The target is immunity protein 50 of a polymorphic toxin system from Gammaproteobacteria, or possibly one domain of it: MKFDNRYIIEIGSLIIQSDDLTTEDWDSVSIIFDVGEGHVANSGFIYLGNDVEPCIAEIDDEPVAIDNKVIEFREHIESVSGHKFKQLLVQIERGSGKIKIDFEFDNHERWKITPSNINEIKGYLKPNFD

The starting design was an 84-residue minibinder: MITILDIAVPAPDSDDLVRLTLVVEEQDLGKFLTVYLNDADGRRLVALLQRRPGAPDGDWRAYHKDNTIPDEVLDAAIRAADRV

Modelled complex:
């Protein structure tokens, strides 16, 4: 599937401007966007060495800016693939500037974070760029 | 220990109440707050937060947040969870 990479660059740029990522040190981050009808949620983790902290992608004063860009990207992906993703995983490595994405079109619970799975899923979602 | 609270919170810029179900779960890593928004269509997860052991009241970090919960409503949920 071929799509316009400018969406990913823009989403990545907005994520690194989020409050959590501008106020804390980090090596890498995983952000999950859950997209439904009329709403977007985001969730995720900051990784620094062996430490893992909670993270959401929200810019102060513009709390829905990142979510709105994800909606625009979802419309683009639908226009080129015929399918709407239910979840979008965005992973960023700070030192290299690398961005990696993954789509989930069918299982809206693939990357769902819960109190019962949090210790397992934080390891599963740890970014690996090499 | 698991505590379940049903609360109603004034919506910003509205006469309506926002109805929430809060699940507060105590674990070794502190308290977890799961926030469900209740509406005519059902119950929807809108936030998951953690307060670490020893952290002061109000010091909750979010693992998950839905863009439809107003910040003022989430703040009220946090205050209710702190009283548990």

The site centered on a target strand running from His39 to Ile46. The binder's fifth strand lay alongside it, making backbone hydrogen bonds from Tyr63 to the target's Gly44 and from Lys65 to its Asn42. Around this pairing, the target offered a hydrophobic patch (Ile113, Pro115, Ile118) and several acidic residues (Glu24, Glu53, Glu58).

All structures and binding effects here were computed, and none were measured. Each mutant was built on the best design so far, the incumbent, and compared with it.

The first mutant changed the binder's histidine 64 to tryptophan, on the pairing strand, where the histidine rested against the target's Ala41 and Ser43. It came out far behind in the prediction. No reliable binding pose emerged, perhaps because the large indole had no room between the binder's backbone and the target's sheet.

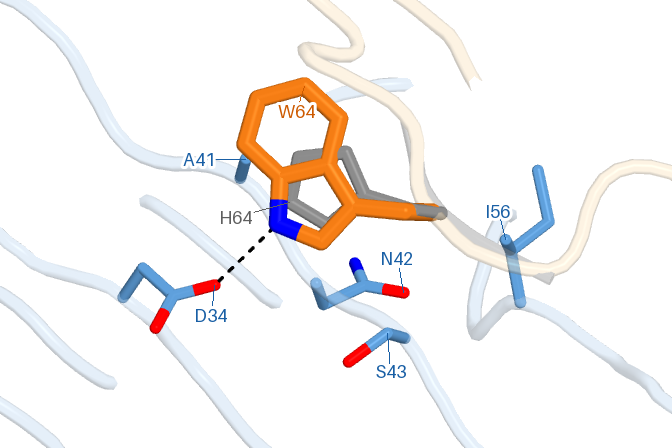
Histidine 64 to tryptophan near the target's Ala41 and Ser43, with the old side chain gray, the new one orange and target residues blue. Here and below, any dashes link polar atoms that lie close in one sampled model; only those that persist from model to model count as bonds in the text.

Next came phenylalanine 32 to leucine, in the binder's third strand, where the ring touched the target's Pro115 and Ile118. The calculation favored this mutant, which became the incumbent. Leucine kept Pro115 but lost Ile118. Elsewhere, the binder's Thr34 reached Pro115 and its Ala62 made a backbone hydrogen bond with the target's Cys55, while contacts with His39 and Ala41 thinned. A small shift in seating may have outweighed the lost packing.

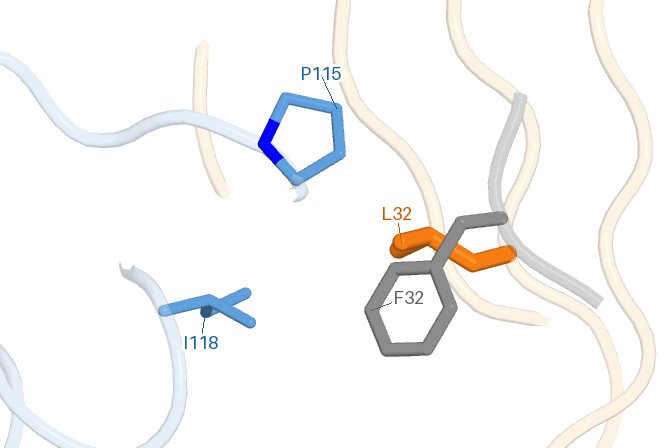
Phenylalanine 32 to leucine, beside the target's Pro115 and Ile118.

Isoleucine 2 to arginine was then combined with leucine 32 to phenylalanine. Ile2, in the binder's first strand, had no lasting contact with the target, while Leu32 touched Pro115. The pair ranked higher and was carried forward. Phe32 regained Ile118, Thr34 left Pro115, and Arg2 stayed clear of the target. The new incumbent differed from the start only at position 2, which suggests that arginine helped, though the contacts do not show how.

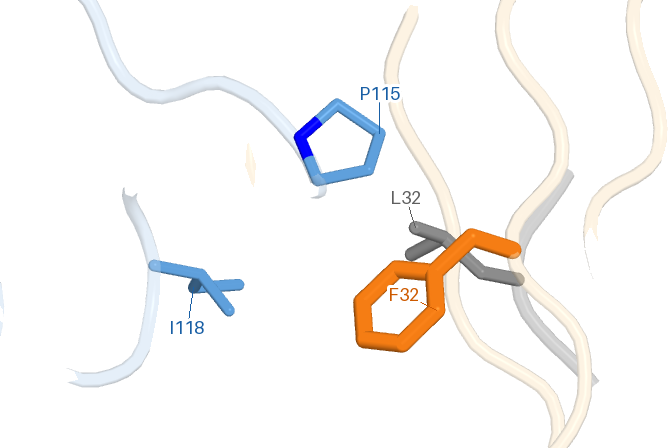
Leucine 32 to phenylalanine, with the target's Pro115 and Ile118.

Another mutant paired leucine 48 to glutamine with asparagine 67 to phenylalanine. Leu48, in the binder's fourth strand, sat on the target's Ile113, Thr114 and Pro115, and the loop residue Asn67 hydrogen-bonded to the backbone of the target's Val40. The calculation disfavored it. Gln48 only grazed the patch, while Phe67 gave up Val40 for the target's Asn42, Ile56, Glu58 and Asp67. Either the weaker hydrophobic packing or the lost hydrogen bonds could have been responsible.

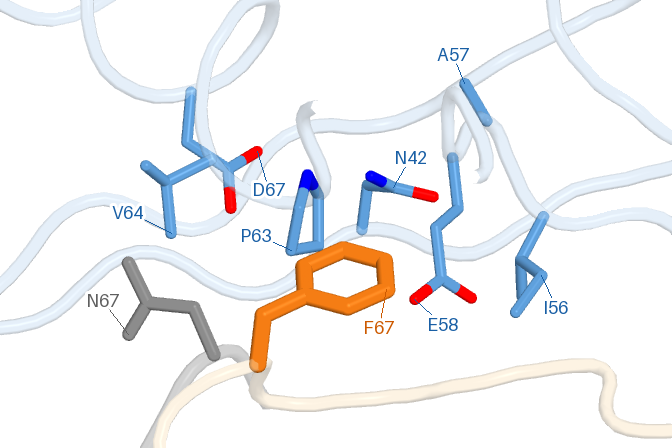
Asparagine 67 to phenylalanine, among the target's Asn42, Ile56, Glu58 and Asp67.

On the pairing strand, tyrosine 63 to histidine was tried with histidine 64 to glutamine. The tyrosine ring lay against the target's Phe45, Pro54 and Ile118, and His64 against Ala41 and Ser43. This mutant ranked far lower. His63 kept the tyrosine's partners and its backbone bond, while Gln64 lost Ala41. Such modest changes hardly explain the drop, although a smaller, more polar ring at 63 may have suited its hydrophobic neighbors poorly.

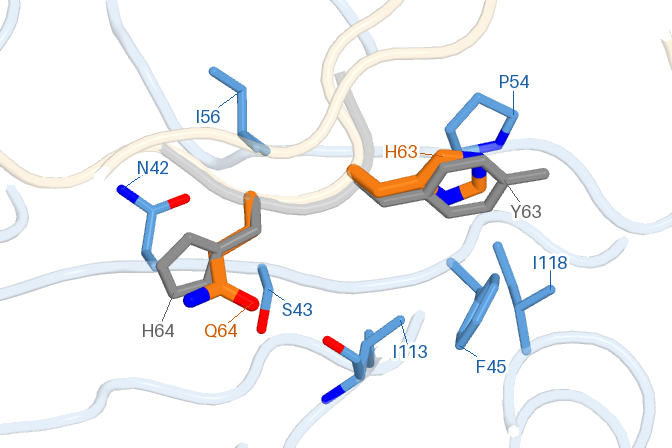
Tyrosine 63 to histidine and histidine 64 to glutamine, near the target's Ser43, Phe45, Pro54 and Ile118.

Arginine 44 to lysine came together with tyrosine 63 to tryptophan. The binder's Arg44, in its fourth strand, leaned on the target's His39, and Tyr63 held its place by Phe45, Pro54 and Ile118. The mutant came out behind in the prediction. Tryptophan kept those contacts and added Glu53, but lysine scarcely reached His39, and the binder's Lys65 stopped packing against Glu58. The cost could not be assigned to either edit alone.

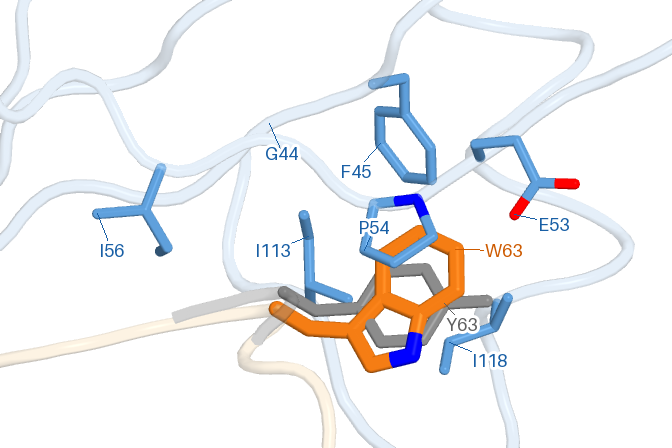
Tyrosine 63 to tryptophan, with the target's Phe45, Glu53, Pro54 and Ile118.

The next mutant made arginine 52 to phenylalanine and tyrosine 63 to glutamate. Arg52, in a binder loop, formed a salt bridge with the target's Glu53, while Tyr63 supplied aromatic packing. The calculation strongly disfavored the pair and could not place the binder with confidence. Removing a salt bridge and putting a negative charge among hydrophobic residues were both plausible causes.

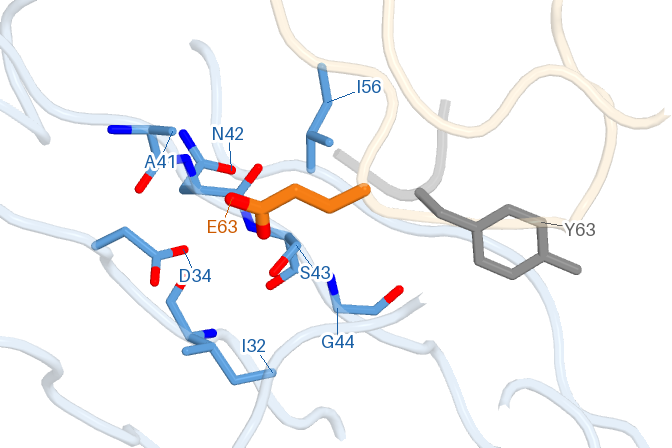
Tyrosine 63 to glutamate, overlaid on the incumbent's pose, with the target's Asn42, Ser43, Gly44 and Ile56.

Arginine 44 to lysine was also tested by itself, at the contact with the target's His39. It ranked lower. Lysine still touched the histidine and kept the positive charge, so the contacts offered no clear explanation. Arginine's flat guanidinium group may lie better against an imidazole ring. This edit could also account for the decline seen alongside Trp63.

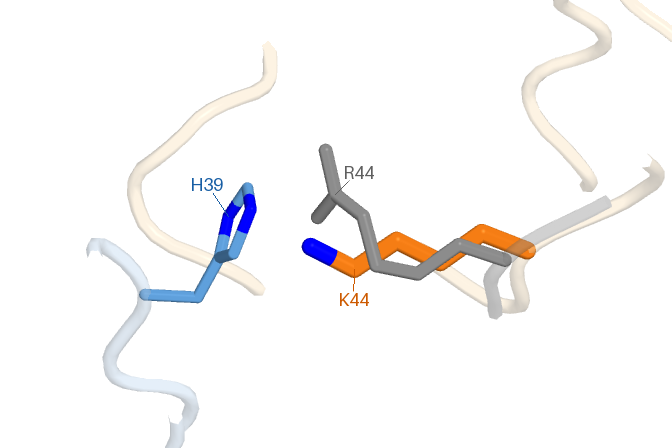
Arginine 44 to lysine, next to the target's His39.

Leucine 48 to proline was combined with lysine 65 to arginine. Leu48 covered the target's Ile113, Thr114 and Pro115, while Lys65 bonded to the Asn42 backbone, lay along Ile56 and Glu58, and formed a salt bridge with the latter. This mutant fell far behind in the prediction, with no dependable pose. Proline within a strand was the likelier cause, since arginine preserves the charge, but the pair alone could not establish that.

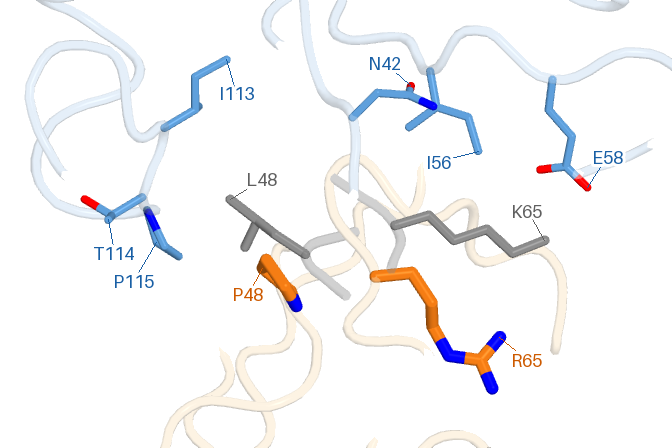
Lysine 65 to arginine and leucine 48 to proline, with the target's Asn42, Ile56, Glu58, Ile113 and Pro115.

Leucine 48 to phenylalanine put a ring where leucine had met the target's Ile113, Thr114 and Pro115. It ranked about level, and the incumbent stayed. Phenylalanine kept those contacts and extended to Ile118. The patch apparently had room for a larger hydrophobic group without rewarding it.

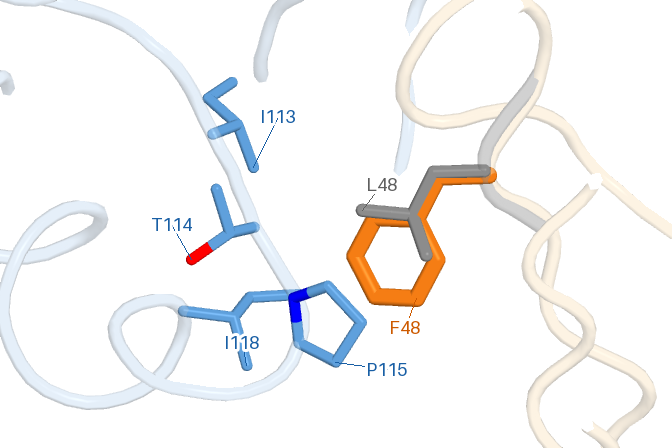
Leucine 48 to phenylalanine, against the target's Ile113, Thr114, Pro115 and Ile118.

Leucine 48 to proline was then made alone, replacing the same contact with target residues 113 to 115. It was heavily disfavored by the calculation, which found no trustworthy pose. Proline lacks a backbone NH and fits poorly within a sheet, so it probably distorted the fourth strand as well as shortening the side chain. It was enough to explain the earlier double mutant, leaving the effect of Arg65 unknown.

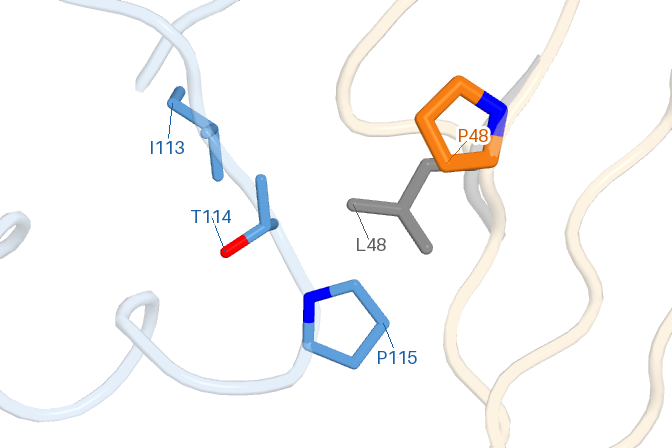
Leucine 48 to proline, with the target's Ile113, Thr114 and Pro115.

Tyrosine 63 to phenylalanine was paired with histidine 64 to arginine. The old residues touched the target's Phe45, Pro54 and Ile118, and its Ala41 and Ser43, respectively. The mutant ranked lower. Phe63 traded Phe45 for Ile113. Arg64 lost Ala41 and gained a salt bridge with the target's Asp34, but also came close to its Lys112. Repulsion there may have offset the bridge, though the missing tyrosine hydroxyl could also have mattered.

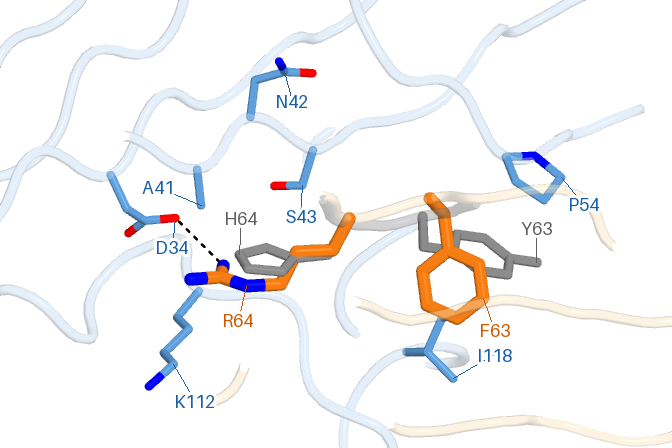
Tyrosine 63 to phenylalanine and histidine 64 to arginine, near the target's Asp34, Ser43, Pro54, Lys112 and Ile118.

Glutamate 25 to arginine reversed a charge in the binder's second strand, where the glutamate touched the target's Pro115. It came out well behind in the prediction, a large drop. Arginine made no lasting target contact, the binder's Leu48 lost Ile113 and Thr114, and its Arg61 lost a salt bridge with the target's Asp20. These scattered losses suggest that the edit disturbed how the binder's sheet sat on the target.

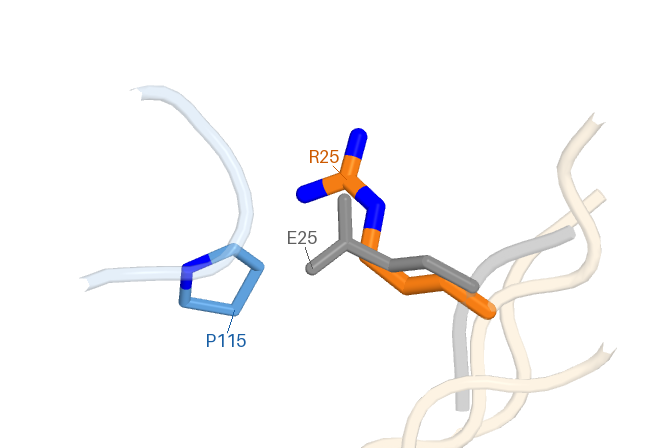
Glutamate 25 to arginine, beside the target's Pro115.

Arginine 52 to histidine altered the binder's salt-bridge partner for the target's Glu53. The calculation disfavored it. Histidine made a hydrogen bond to Glu53 instead, and although Tyr63 picked up Ile113, Leu48 came away from target residues 113 to 115. A shorter, mostly neutral side chain probably held the glutamate less firmly.

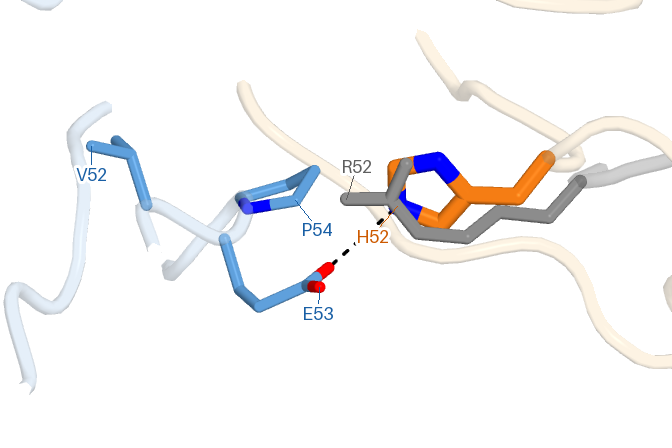
Arginine 52 to histidine, near the target's Glu53 and Pro54.

Leucine 29 to serine changed a binder loop residue that only brushed the target's Asn119. This mutant came out ahead in the prediction and became the incumbent. Serine had no persistent target contact. The binder's Arg61 gained a salt bridge with Glu53, and its Asn67 moved to the target's Ala57 backbone and Glu58. Meanwhile, the binder's Asp66 lost His39 and Ala41, and its Lys65 stopped packing on Glu58 but kept the salt bridge. A small polar residue may suit this loop better, with any benefit at the interface being indirect.

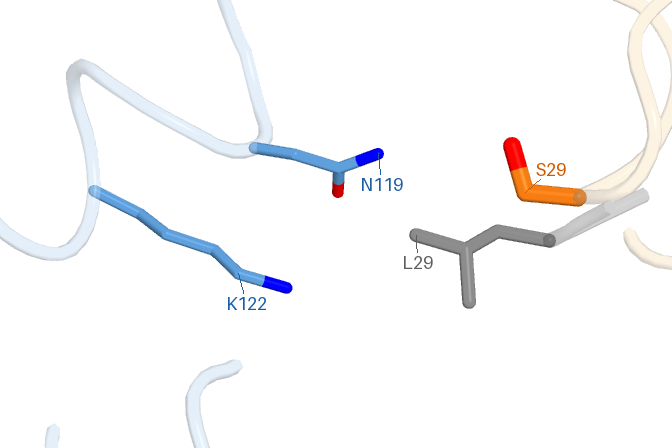
Leucine 29 to serine, with the target's Asn119 and Lys122.

Lysine 65 to tyrosine replaced the binder residue that bonded to the Asn42 backbone, lay on Ile56 and paired with Glu58. It ranked far lower. Tyrosine kept the backbone bond and the Ile56 contact but could not form the salt bridge, and the binder's Asn67 swung back to Val40. The positive charge beside Glu58 was probably the main loss.

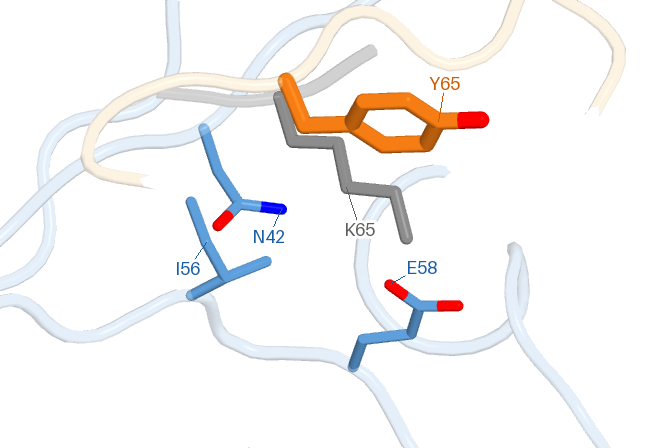
Lysine 65 to tyrosine, among the target's Asn42, Ile56 and Glu58.

The best design overall carried isoleucine 2 to arginine and leucine 29 to serine, with Phe32 restored. It ranked far higher than the start, and its interface was predicted with confidence: MRTILDIAVPAPDSDDLVRLTLVVEEQDSGKFLTVYLNDADGRRLVALLQRRPGAPDGDWRAYHKDNTIPDEVLDAAIRAADRV

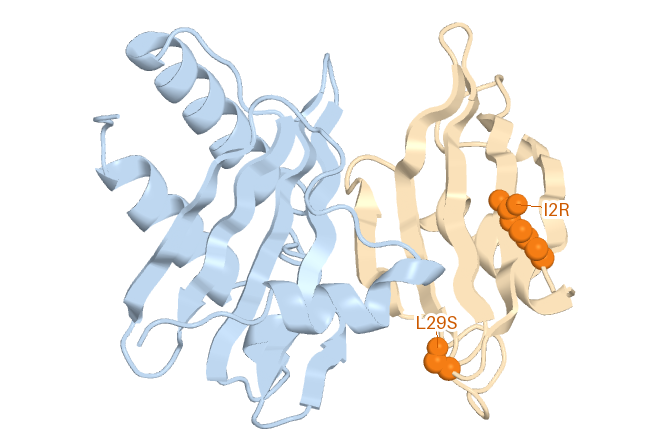
The final complex, with the target pale blue, the binder pale orange and the side chains that differ from the start as orange spheres.

Against this target, the predictions favor a binder strand paired with the target's Asn42 and Gly44, carrying tyrosine at 63 and histidine at 64. No mutant that replaced either ranked higher, although position 63 was only ever changed in pairs. They also favor positive side chains facing the acidic residues: Lys65 at Glu58, Arg52 at Glu53, and the untested Arg61 among Asp20, Glu24 and Glu53. Arginine is preferred to lysine at 44, against the target's His39.

For the patch around the target's Pro115, the predictions favor hydrophobic cover, with leucine or phenylalanine at binder positions 32 and 48, and glutamate over arginine at 25. They argue against proline in the fourth strand, tryptophan at 64, and giving up the salt bridges at 52 and 65. Both retained edits, Arg2 and Ser29, replaced hydrophobic residues that did little or no packing on the target, so the calculation favors polar side chains at those positions while the central contacts stay in place.